# Binder substitutions against a GNAT family acetyltransferase

The target was a GNAT family acetyltransferase from Undibacterium.

Target sequence: MNLKLEACTLNDAAQLAELRVLAMRPSLERIGRFDAKRARQRLLQNFSTEYTRLIKLDGMLAGFLVLRPQDKDLLLDHFYLHPDFQQRGLGSAVIELVLAEADELGKIIHVGVLRDSDANRFYLRHSFVLREVGEFDNYYLRYPQADSRRCD

Starting minibinder sequence: MKKYDEKNHRLILIIFDEDGNVLAAGPYLNKETALKYMKDFKELLEKIDLKELKEGEFKSGKIKGKIITVFVNIVTEDKFDKYIDRLYQ

All structures and binding effects described here were computed predictions, not measurements.

## The third helix and the surrounding contacts

The first variant was Ile12Tyr/Gly20Trp/Thr33Asp/Leu87Ala. Binder Ile12 had rested against target Asp116, while Gly20 and Thr33 grazed target Arg125 and Arg30. Leu87, in the binder's third helix, had packed against target Leu114 and made a backbone hydrogen bond to Arg20. Predicted binding was greatly diminished, and the starting design was kept. No reliable complex emerged, although trimming leucine to alanine plausibly removed useful hydrophobic contact.

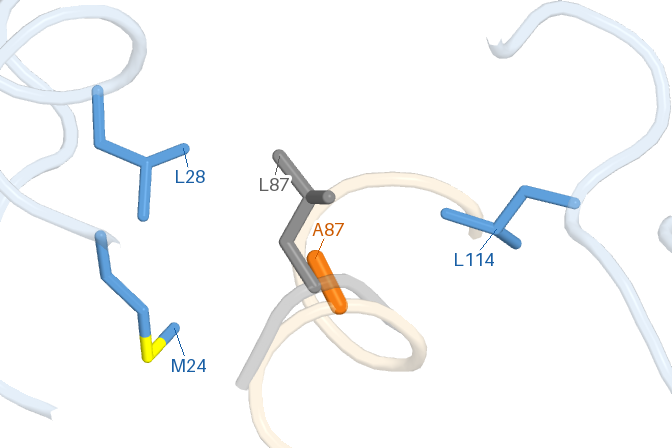
Binder Leu87Ala, with the old side chain gray, the new one orange, and target Met24, Leu28 and Leu114 blue. In every panel, a dashed line is a polar contact in that particular model; a bond that most other predictions lack is treated as absent in the text.

In Tyr28Lys/Val75Ile/Asp85Asn/Tyr88Phe, binder Tyr28 had hydrogen-bonded to target Arg30, Val75 had brushed target Asp116, and Asp85 had formed a salt bridge with target Arg38. Binder Tyr88 had nestled among target Met24, Leu28, Asp35, Arg38 and Ala39, hydrogen-bonding to the backbone of Arg33 and Asp35. Engagement was predicted to fade sharply, with no dependable pose. Losing the aspartate's charge or the tyrosines' hydroxyls could have contributed.

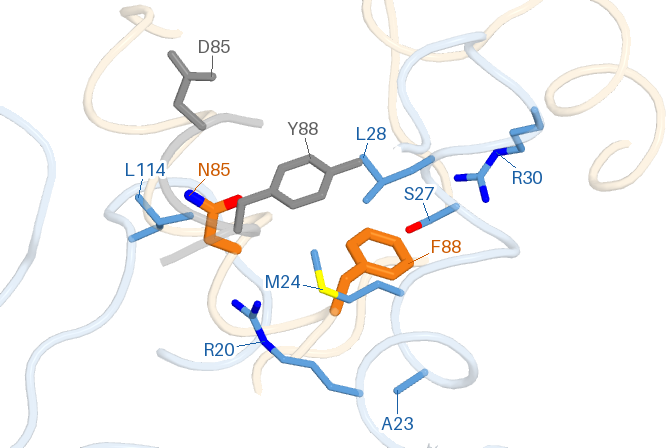
Binder Tyr88Phe/Asp85Asn, overlaid on the earlier pose, with target residues including Arg20, Met24 and Leu28.

Tyr28Asp/Tyr37Ala/Lys82Arg/Gln89Ala replaced two binder tyrosines that lay against target Arg30, a lysine touching target Phe136, and the terminal glutamine, whose backbone bonded to target Arg20. As far as predicted binding went, the set was highly detrimental. The binder could not be placed with confidence, perhaps because both rings beside Arg30 were gone.

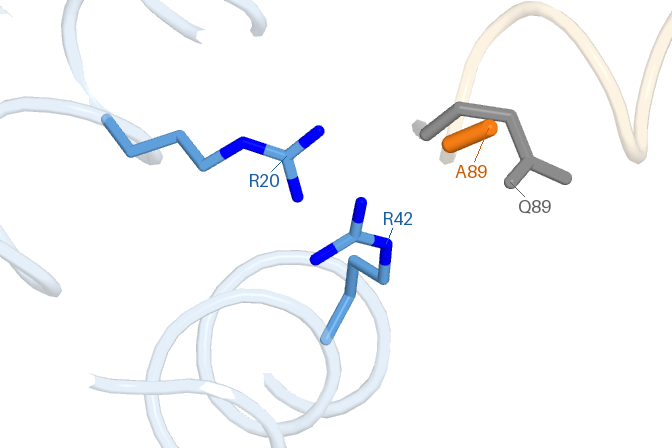
Binder Gln89Ala with target Arg20 and Arg42.

Next came Gly20Gln/Asn73Arg/Tyr83Asn/Arg86Phe. Binder Gly20 had grazed target Arg125, Asn73 had touched target Asp116, and Tyr83 and Arg86 had both covered target Leu114. Arg86 had also met target Phe136 and formed a salt bridge with Asp137. If tested, this variant would be expected to finish far behind the best design so far. Its pose was unresolved, but losing a ring and a charge pair at one patch offered a possible explanation.

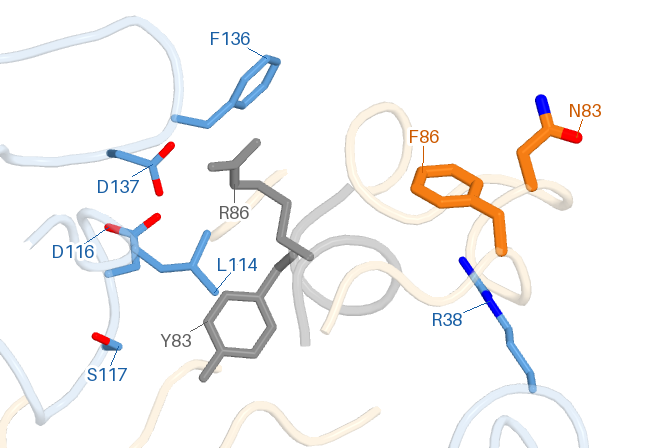
Binder Arg86Phe/Tyr83Asn, overlaid on the earlier pose, with target residues including Leu114, Phe136 and Asp137.

## The binder's loops, helices and C-terminus

Leu29Trp/Tyr37Phe changed a binder loop residue resting on target Ile31 and a first-helix residue resting on target Arg30. The modelled grip was looser than before. Both new rings kept those partners, but binder Leu87 lost its backbone hydrogen bond to target Arg20. The local contacts did not explain the decline.

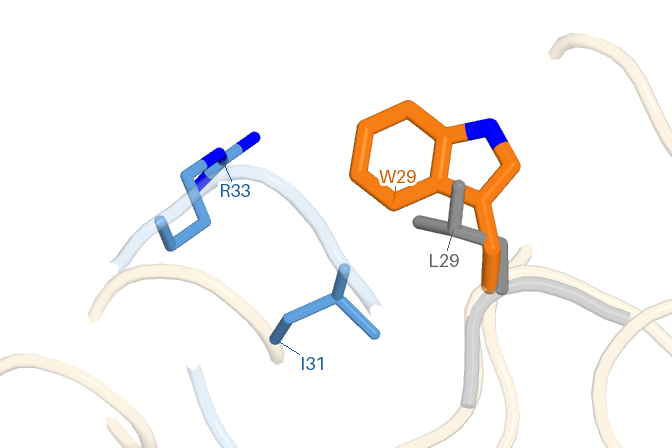
Binder Leu29Trp with target Ile31 and Arg33.

Asn73Val/Gln89Asn altered the binder residues contacting target Asp116 and Arg20, respectively. Taken on its own, the pair appeared to disfavor predicted binding. Binder Asn89 kept the backbone bond and added a hydrogen bond to target Arg42, and binder Tyr83 reached target Phe136, but Val73 scarcely met Asp116. Valine may have been a poor neighbor for that carboxylate.

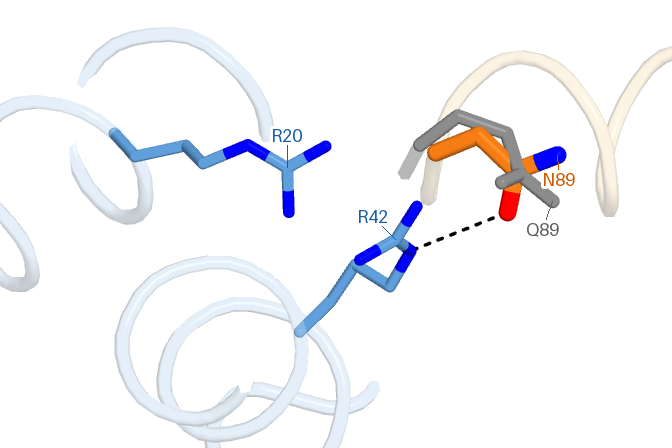
Binder Gln89Asn with target Arg20 and Arg42.

In Gly20Ser/Leu29Val/Tyr83Thr/Leu87Glu, binder Gly20 had skimmed target Arg125, Leu29 had touched target Ile31, and the other two had packed against target Leu114. This mutant's computed binding was severely diminished, and no trustworthy pose was found. A shorter side chain and a new charge probably suited the nonpolar Leu114 poorly.

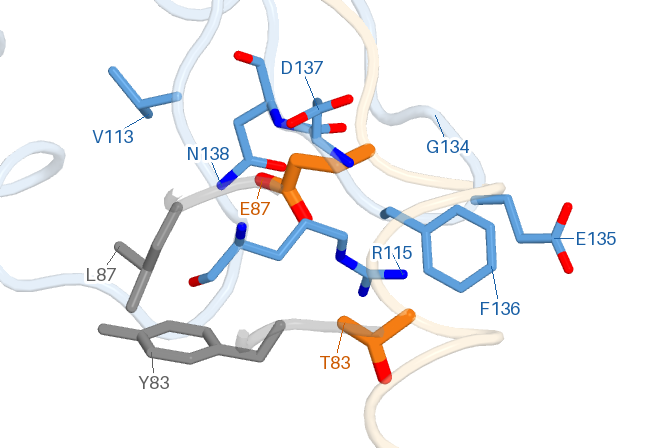
Binder Leu87Glu/Tyr83Thr, overlaid on the earlier pose, with target residues including Val113, Arg115 and Phe136.

Leu29Lys/Lys51Ser involved two binder loop residues: Leu29 had lain against target Ile31, whereas Lys51 had no consistent partner. Predicted engagement fell away steeply, leaving the binder's position uncertain. Placing a charge beside the hydrophobic Ile31 was the likelier cause, though an indirect effect of Lys51Ser could not be excluded.

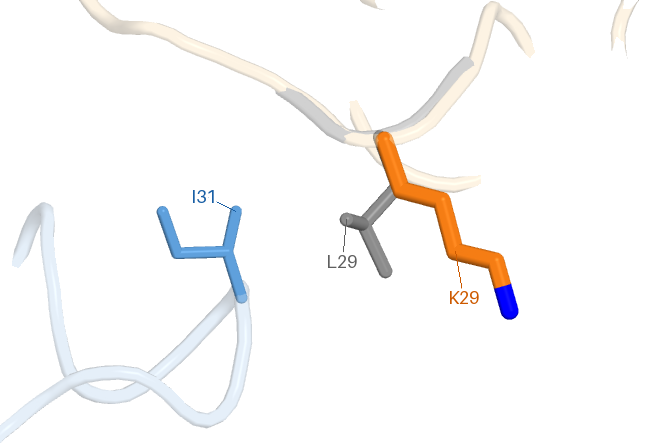
Binder Leu29Lys, overlaid on the earlier pose, with target Ile31.

Tyr37Asp/Asn73Lys/Lys82Leu/Leu87Glu replaced binder residues that had touched target Arg30, Asp116, Phe136 and Leu114, respectively. For predicted binding, the set was roughly neutral, and it was not carried forward. The binder, however, adopted a different pose. Its Lys73 formed a salt bridge with target Glu96 and a hydrogen bond with His126, while its Asp37 bonded to the backbone of target Asn2, near the like-charged Asp58. Binder Leu82 and Glu87 made only glancing contacts. The tie therefore said little about tolerance at the original site.

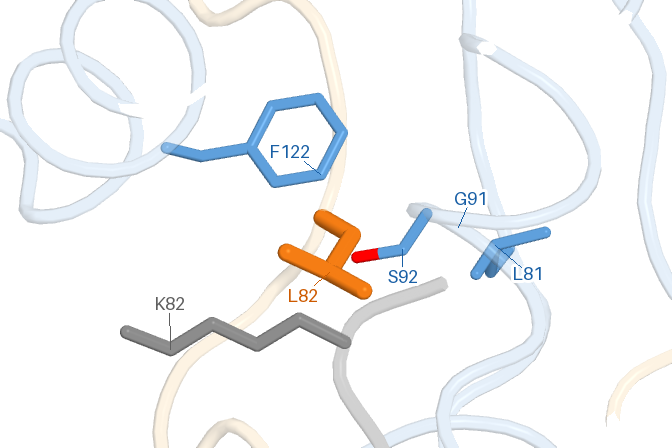
Binder Lys82Leu, with the old binder overlaid on the new pose, and target Leu81, Gly91, Ser92 and Phe122.

In Asn21Gly/Lys79Asp/Lys82Met/Asp85Ser, binder Asn21 had brushed target Arg125 and Lys82 had leaned on target Phe136. Binder Lys79 and Asp85 had formed salt bridges with target Asp116 and Arg38. In a test, this variant would be expected to trail the best design so far by a wide margin. No firm pose resulted, possibly because both charge pairs were broken and one became repulsive.

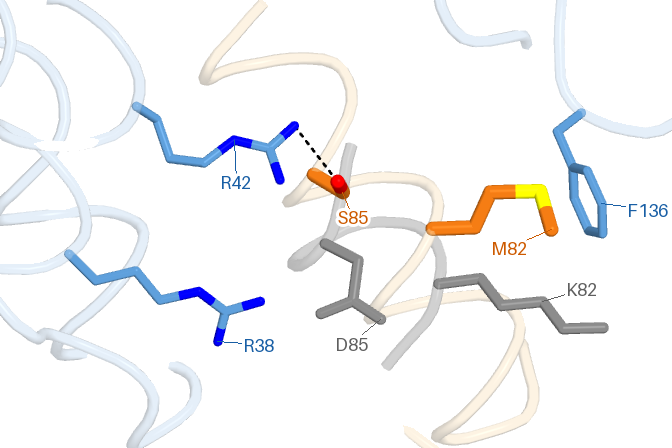
Binder Asp85Ser/Lys82Met with target Arg38, Arg42 and Phe136.

## The binder's sheet and the target's Leu114 to Asp118 segment

Leu23Trp/Leu29Ala/Asn73Asp/Lys79Arg followed. Binder Leu23 had grazed target Gln87 and Leu29 had covered target Ile31, while Asn73 touched target Asp116 and Lys79 paired with its charge. The predicted grip was far looser, with no reliable placement. Repulsion between binder Asp73 and target Asp116, or lost packing on Ile31, might have been responsible.

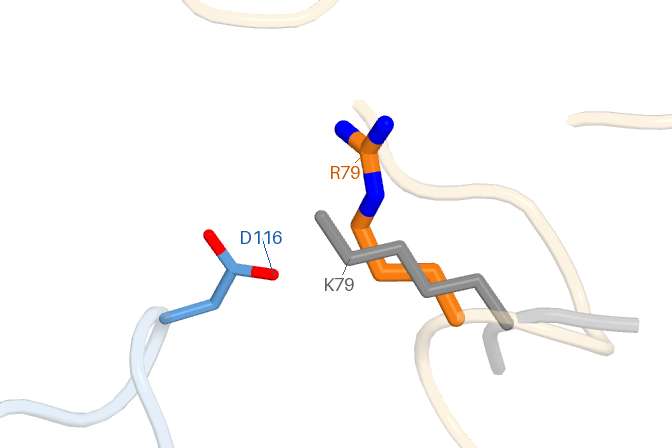
Binder Lys79Arg, overlaid on the earlier pose, with target Asp116.

Ala24Asp/Gln89Asn combined a second-strand binder position that lacked a consistent partner with the terminal residue bonded to target Arg20. Taken on its own, this pair appeared to favor predicted binding, and it became the best design so far. Binder Asn89 again added a hydrogen bond to target Arg42, while Asp24 made no persistent contact. Binder Asn21, Val22 and Tyr83 gained contacts with target Arg121, Ser117 and Phe136, although binder Ile12, Phe16 and Asn73 lost packing. Because Gln89Asn had also accompanied Asn73Val, the difference lay in adding Asp24, keeping Asn73, or both. An extra negative charge may have suited this arginine-rich site.

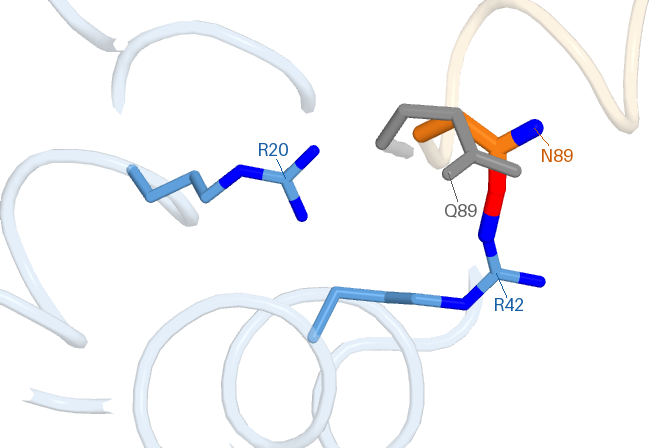
Binder Gln89Asn beside target Arg20 and Arg42.

On that background came Tyr28Phe/Leu29Trp/Tyr37Phe/Tyr83Trp. Binder Tyr28 and Tyr37 had packed against target Arg30, the former also hydrogen-bonding to it. Leu29 had touched target Ile31, and Tyr83 target Leu114 and Phe136. The mutant's predicted binding was enhanced, and all four substitutions were kept.

Both phenylalanines stayed against Arg30, without the hydrogen bond. Binder Trp29 packed against target Ile31 and Arg33 and bonded to the Ile31 backbone. Binder Trp83 lay against target Leu114 and Ser117 and bonded to the Arg115 backbone. Binder Ile12 and Phe16 regained their packing, while the recent Asn21 and Val22 contacts disappeared. Indole offers both a broad surface and a hydrogen-bond donor, which probably suited these sites. Yet Leu29Trp/Tyr37Phe had fared worse in the starting design, so the gain seemed to require Tyr83Trp, Tyr28Phe or the new background.

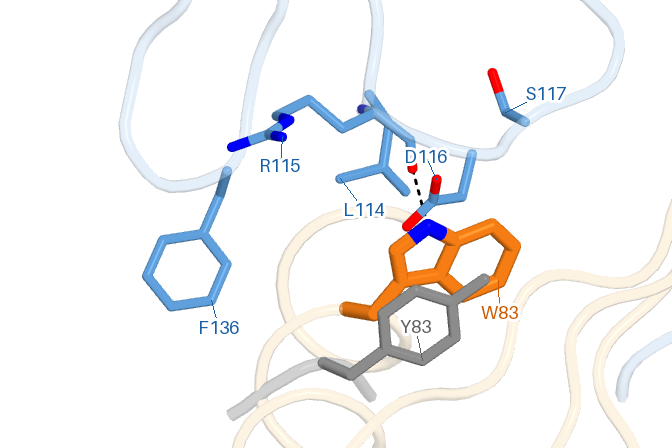
Binder Tyr83Trp with target residues including Leu114, Arg115 and Ser117.

Asn21Asp/Asn73Val changed a binder loop residue that skimmed target Arg125 and a strand residue lying against target Asp116. Engagement was predicted to weaken drastically relative to the best design so far, and no pose was dependable. Asn73Val had now featured in two setbacks, which cast suspicion on it without clearing Asn21Asp.

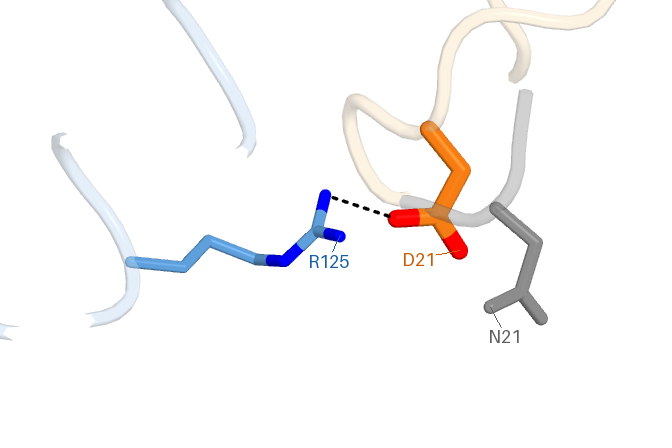
Binder Asn21Asp with target Arg125.

Trp29Leu/Phe37Tyr/Asn73Val/Trp83Leu replaced the binder tryptophans bonded to the backbone of target Ile31 and Arg115, along with the residues touching target Arg30 and Asp116. Where predicted binding was concerned, the set was strongly detrimental. Binder Tyr37 still met target Arg30, but Leu29 only brushed target Ile31 and Arg33, Val73 had no stable partner, and Leu83 packed against target Phe136 instead. Binder Ile12, Ile14 and Phe16 lost their packing, though Lys79 and Arg86 gained some. Losing both indole hydrogen bonds and the first strand's contacts probably contributed.

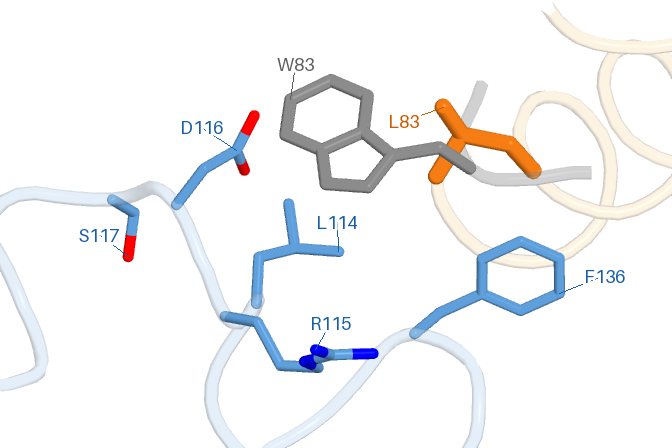
Binder Trp83Leu with target residues including Leu114, Arg115 and Phe136.

## The whole interface

The best design overall carried Ala24Asp/Tyr28Phe/Leu29Trp/Tyr37Phe/Tyr83Trp/Gln89Asn and was predicted to bind far better than the starting design. In its confidently modelled interface, binder Asp24 formed a salt bridge with target Arg30, a contact not evident when it was introduced, and binder Asn89 made a backbone hydrogen bond to target Arg42.

Final sequence: MKKYDEKNHRLILIIFDEDGNVLDAGPFWNKETALKFMKDFKELLEKIDLKELKEGEFKSGKIKGKIITVFVNIVTEDKFDKWIDRLYN

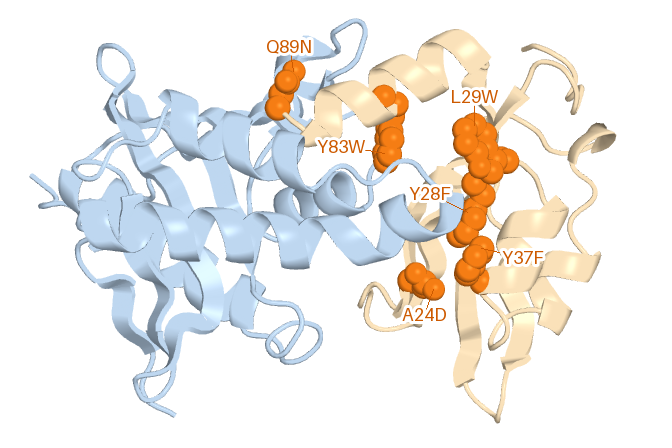
The final complex, with the target pale blue, the binder pale orange, and side chains that differ from the start as orange spheres.

The predictions favored a binder that covered the target's nonpolar patches and paired with the charges around them. On the binder's third helix, that meant Phe80, Trp83, Ile84, Leu87 and Tyr88 against target Met24, Leu28, Ile31 and Leu114. Beside them, binder Asp81, Asp85 and Arg86 complemented target Arg33, Arg38 and Asp137. In combination, the models also favored tryptophans at binder positions 29 and 83 that could bond to the target backbone, and rings at 28 and 37 with an acid at 24 around target Arg30. Binder Ile12, Ile14, Phe16 and the small polar Asn73 covered target Asp116, Asp118 and Arg121.

For this pose, the predictions argued against shrinking binder positions 29, 83 or 87, putting a charge at 29 or 87, breaking the third helix's salt bridges, or placing valine at 73. Every variant carried several substitutions, so each of these preferences remained an inference from combinations.